Mutating a nanobody against a putative glyoxalase family protein

Our target is a putative glyoxalase family protein, with this sequence: MIQGIDHIQLAMPRGEEPRARAFYGGLLGLREVPKPPELAKRGGLWFELADGRALHLGVEEPFLPAKKAHPGFRATELEALGARLHGADCVVTWDSSVPGVRRFHSADPFGNRLEFQEQTAGR

The site combines two helical stretches with neighbouring strands and loops. Our starting binder is a 117-residue nanobody: QLQLVESGGGLVQAGGSLRLSCTASGSAGVMGWFRQGPGKEREFVAVIFLKTGITYYVDSVKGRFTISRDNAKNTLYLQMNSLKSEDTAVYYCAAFLSLFDPDGDYWGKGTRVTVSS

This is the structural model for those sequences.
């Protein structure tokens, strides 16, 4: 039986681990976890979310970001997160079209679309 | 063109300390330190976002290394305490003018750190 999402994988360009670390580790505050040695040879990075789920970045050649597909992250202090991203020149596009959900969209340095949302207390 | 010049490397006994410096010829949005040990891939050590002061460290150096800056001198520092033999590497300063500008990445030539037992 499916019980939930274990991890999400995004693609990244070869050789861009420094930039990915600055964005996902530094700016977003995600903790990097080591890849198994055989997988580390492929490049890419693994990060852990606060709930123990993972975000994987896998090298894809050629790299093209998806235009619509994206992960939606649950977050707290959403306005502060949006201000942090905005201050680092990231796109921050707020969306109120879903009742009971505060959210905004952003993108990583490679153009991968990202969504961040905060549920209201009644969820 | 942004130029980065590292200094402060050298030979040090295990348990000792070193402070690396990196002087930049101009401004950047994000700066950091990377290192390459013998026969190894270049690895991340630490970064700092210069506008906000946000820092991020690889787990193996947390509590031992501190990244800092002097914006007036365009100088980045890495204070390395409690050095171990596995810290032996060439340390590179890096600067990203913007995370969203792929042509705005600059690297120094590196400074060698050797930790003897």

Nothing here is measured: both structures and outcomes are computed predictions. Numbering runs sequentially along each chain, without an antibody scheme, and residues belong to the binder unless I assign them to the target.

1. With G29S/T52V, in the first and second binding loops, predicted affinity climbs. Neither old residue holds a steady contact. S29 still has none, but V52 settles against target G87, where the lack of a side chain may leave room for a nonpolar neighbour. Y56 loses a hydrogen bond to the backbone of target E32. We cannot separate the mutations, and both carry forward.

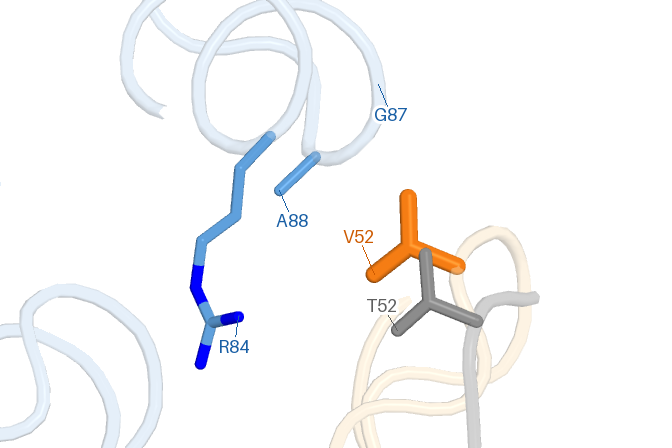
T52V near target R84, G87 and A88, with the old side chain gray, the new one orange and target residues blue. In every panel, a dashed line is a polar contact in that particular model; some don't hold up in repeat predictions, and the text doesn't count them.

2. For I54S/D101S, the predicted result is a loss relative to the best design so far. In the third loop, S101 gains a backbone hydrogen bond to target R19. In the second, serine gives up the packing of I54 against target R84, which may outweigh that gain. Neither stays.

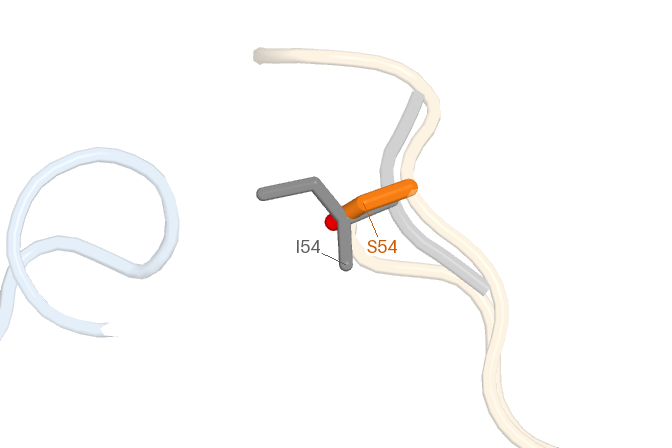
I54S, with the old binder laid onto the new pose and no target residue near enough to draw.

3. With I54E/F100R, modelled binding deteriorates sharply. E54 only grazes target R84, despite their opposite charges. F100 rests on target C90, D108 and P109, whereas arginine merely skims that area. Trading nonpolar packing for charge is a plausible cause, and we discard the pair.

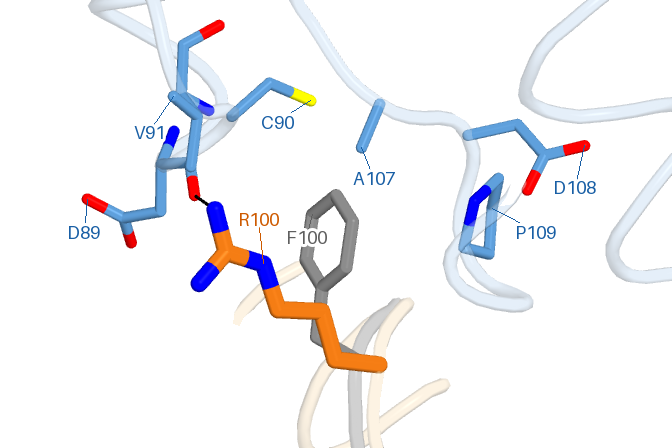
F100R beside target D89, C90, V91, A107, D108 and P109.

4. The S29G/I54S variant is predicted to be impaired. Position 29 has no stable contact either way, while serine again lets go of target R84. That points toward position 54 without isolating it. We keep S29 and I54.

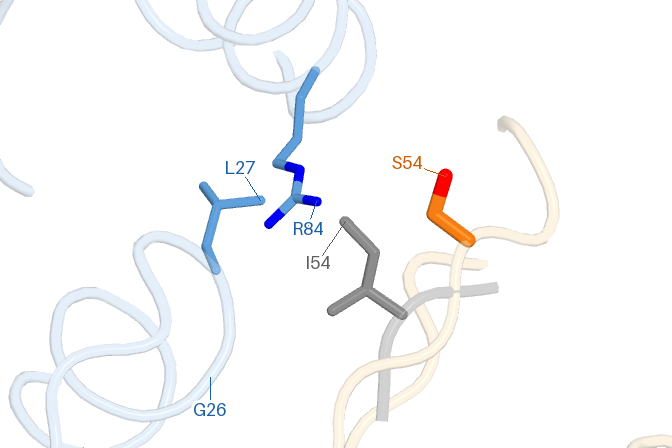
I54S near target G26, L27 and R84.

5. With F49R, the interface is expected to bind far worse. F49, early in the second loop, lies against the target helix at A22, G26 and L27. The variant cannot be placed reliably, so we have no new contacts to read. A charge presumably suits this nonpolar patch poorly, and F49 stays.

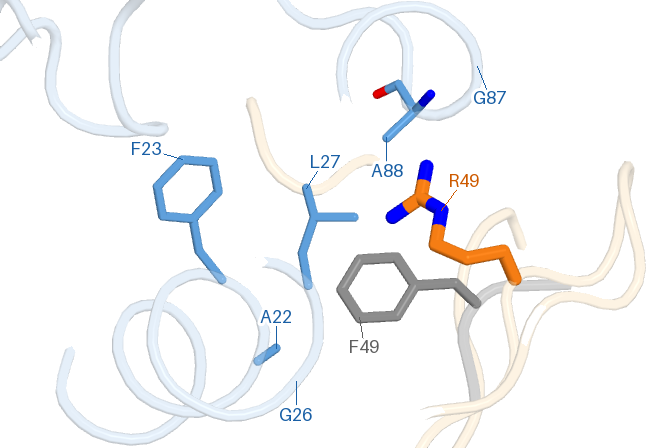
F49R with target A22, F23, G26, L27, G87 and A88.

6. For I54Y/Y56D, the computed consequence is a large loss. Y54 actually adds hydrogen bonds to target R84 and the backbone of target G26. Just past the second loop, however, D56 keeps only target G26, where tyrosine also covers target G25. Losing that ring may cost more than the bonds return, or Y54 may be too bulky. We keep neither.

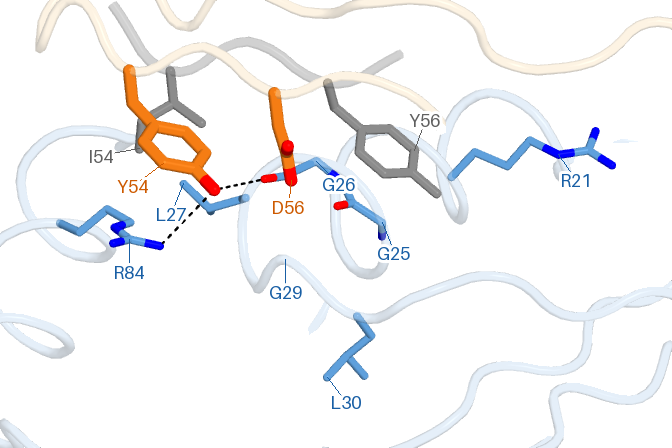
I54Y/Y56D near target R21, G25, G26, L27 and R84.

7. Where F100Y is made, predicted affinity rises. The ring keeps its contacts with target C90, D108 and P109, and the residue now also packs against target V91 and A107, hydrogen bonding to both backbones. The added hydroxyl probably anchors a ring that already fits. Y100 carries forward.

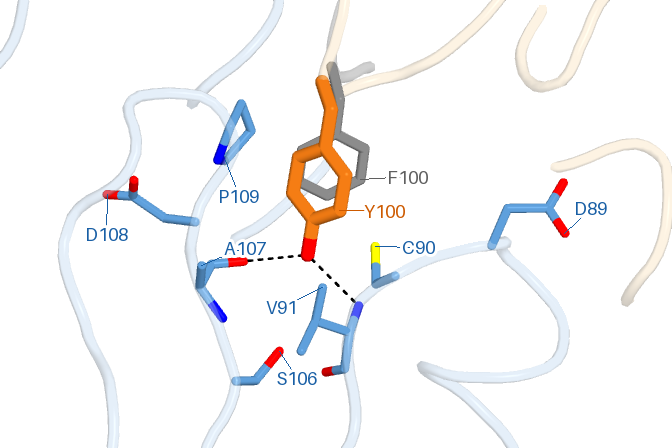
F100Y among target C90, V91, A107, D108 and P109.

8. For K51R/I54Y, predicted binding falls far below the best design so far. In the second loop, arginine preserves lysine's salt bridge to target D89 and adds a hydrogen bond to the backbone of target G87. Y54 still meets target R84, but V47 and F49 lose target A22, and L99 loses target F23. The larger residues may shift how the binder sits, and both are dropped.

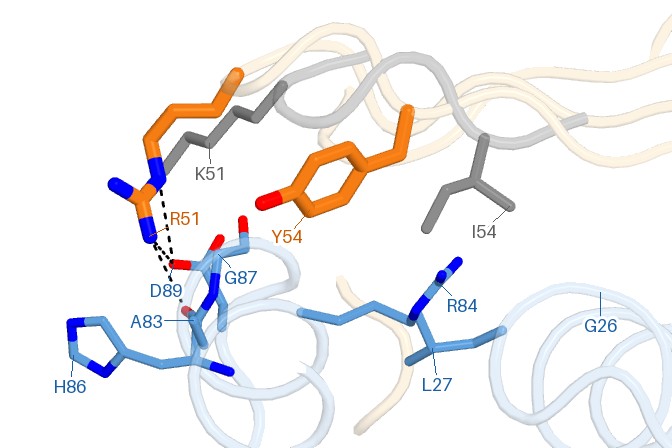
K51R/I54Y near target G26, L27, R84, G87 and D89.

9. With I54S alone, modelled binding deteriorates. The contact with target R84 disappears, and this time no second mutation shares the blame. Serine is probably too short and polar to lean on the hydrocarbon part of that arginine. I54 stays.

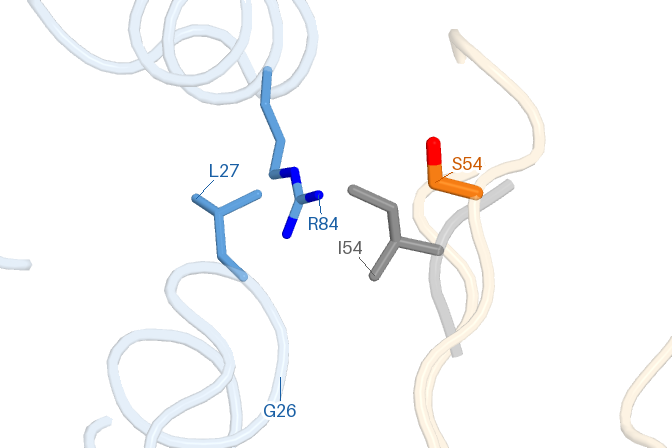
I54S alongside target G26, L27 and R84.

10. The Y56F/F96L variant has impaired predicted binding. F56 still covers target G25 and G26, while third-loop position 96 moves from target P18 to target R19. V47 and L99 lose their contacts with target A22 and F23, respectively. The missing hydroxyl, the missing ring or both could matter, and we keep neither mutation.

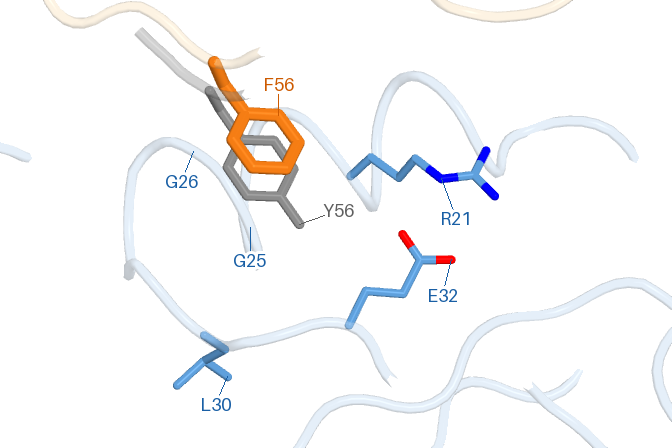
Y56F near target R21, G25, G26, L30 and E32.

11. With S29T/F49Y, the interface is expected to bind worse. T29 turns a glancing approach into packing on target A88 and a hydrogen bond to target D89. Y49 bonds to the backbone of target A22 and trades target G26 for target A88, while L99 loses target F23. The contacts do not clearly explain the loss. Both mutations are set aside.

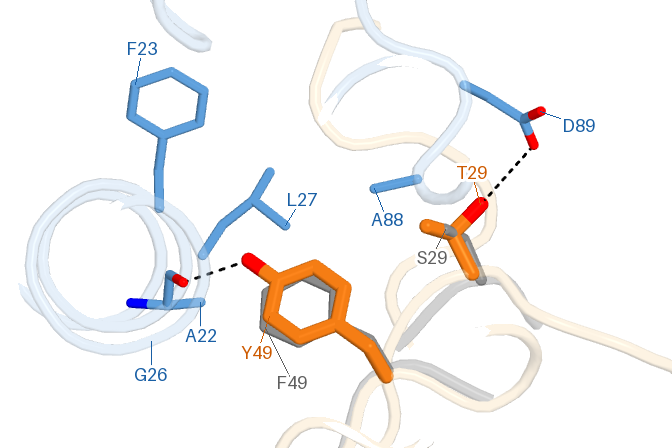
S29T/F49Y with target A22, F23, G26, L27, A88 and D89.

12. For I54V/F96Y, the computed consequence is a gain. The smaller valine keeps target R84 and adds target G26 and L27. Position 96 shifts from target P18 to target R19, F49 leaves target G26, and Y56 gains a hydrogen bond to target E32. A snugger fit against the helix is plausible, though neither mutation can claim it alone. Both carry forward.

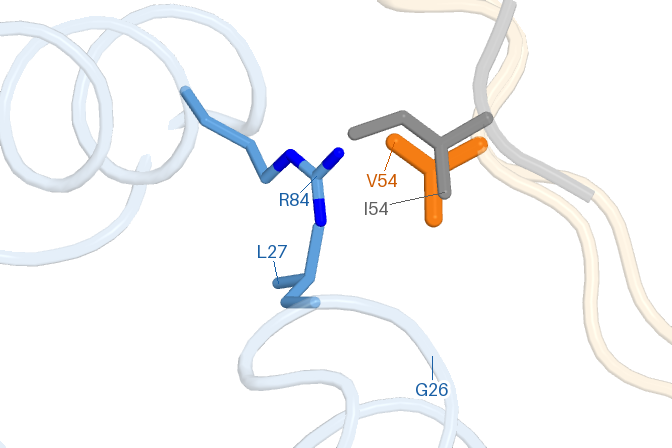
I54V beside target G26, L27 and R84.

13. Where Y56W is made, predicted affinity drops. Tryptophan covers target R21, G25 and G26 as tyrosine does, but the hydrogen bond to target E32 is gone, and F49 loses target A88. A larger ring seems no substitute for the hydroxyl, so Y56 stays.

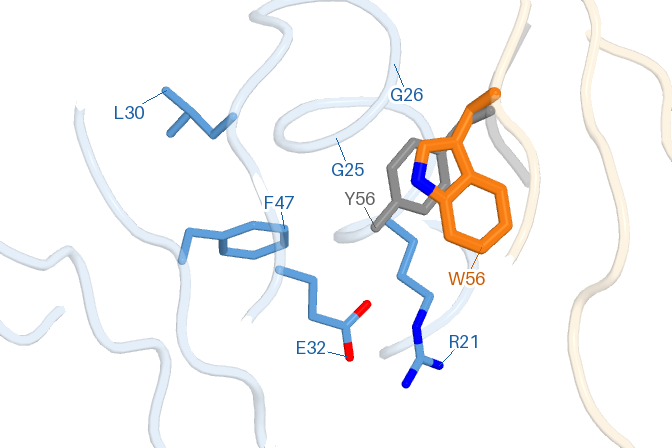
Y56W near target R21, G25, G26 and E32.

14. For V47R/Y56S, the predicted result is a large loss against the best design so far. Framework position 47 still touches target A22, but S56 gives up the ring's packing and the bond to target E32. F34, F44 and V54 also lose helix contacts, suggesting that this whole face loosens. We discard both.

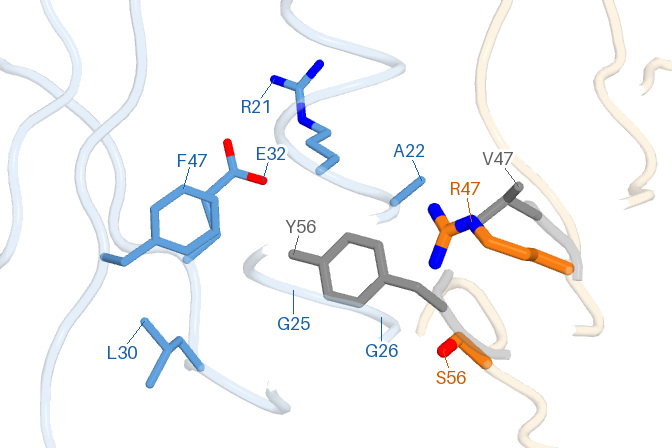
V47R/Y56S with target R21, A22, G25, G26 and E32.

15. With F49W/K51H, modelled binding weakens. W49 retains the packing and adds a hydrogen bond to the backbone of target A22. However, H51 forfeits the salt bridge to target D89, and Y100 loses target V91. Those losses may dominate, and neither mutation is kept.

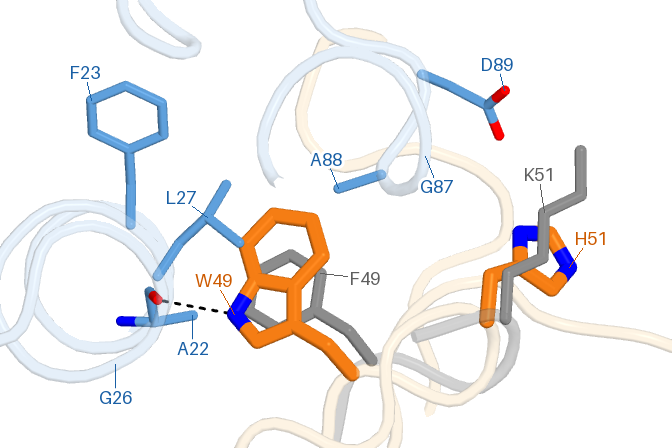
F49W/K51H near target A22, L27, G87, A88 and D89.

16. The F49G/D105L variant is predicted to be severely impaired. Glycine removes the ring lying on target A22, L27 and A88, and leucine removes the third loop's salt bridge to target R19. No dependable arrangement of the complex emerges, so we cannot divide the blame. Both are dropped.

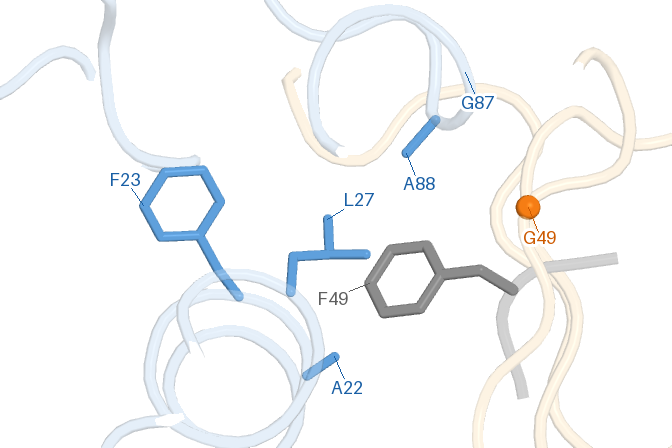
F49G with target A22, F23, L27, G87 and A88.

17. With P102T, the interface is expected to bind about the same. In the third loop, threonine rests against target R19, which proline only brushes. The extra contact apparently adds little, and we keep P102.

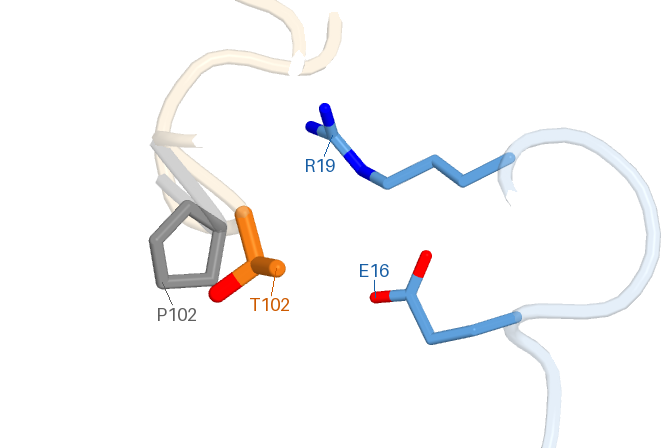
P102T beside target E16 and R19.

The best design overall comes from trial 12 and carries G29S/T52V/I54V/F96Y/F100Y. It is predicted to bind far better than the start, with a confidently modelled interface: QLQLVESGGGLVQAGGSLRLSCTASGSASVMGWFRQGPGKEREFVAVIFLKVGVTYYVDSVKGRFTISRDNAKNTLYLQMNSLKSEDTAVYYCAAYLSLYDPDGDYWGKGTRVTVSS

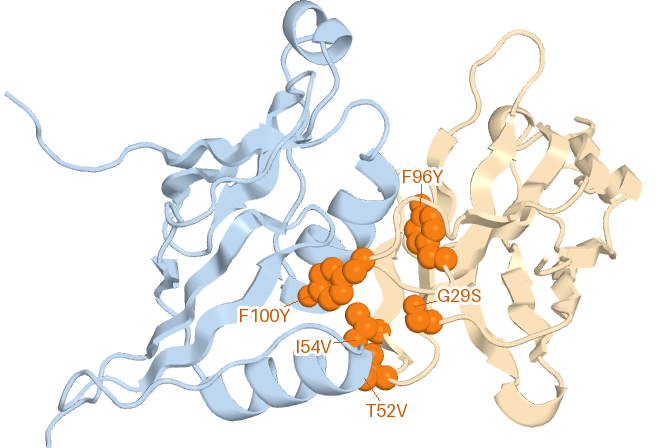
The final complex, with the target pale blue, the binder pale orange and side chains that differ from the start as orange spheres.

So what does this target want? The predictions favor tyrosine at 100, the one gain traced to a single mutation, with its bonds to the backbone of target V91 and A107. Along the helices, they favor phenylalanine at 49, a compact nonpolar residue at 54, and tyrosine at 56 reaching target E32. V52, Y96 and the salt bridges from K51 and D105 to target D89 and R19 also belong to the favored design, though their support comes only from paired mutations.

The predictions argue against arginine at 49, serine at 54 and tryptophan at 56. Less directly, they also disfavor other replacements tried at 49, tyrosine or glutamate at 54, and loss of the ring at 56 or 100. Extra hydrogen bonds are no guarantee: they appear to help when the packing around them largely survives.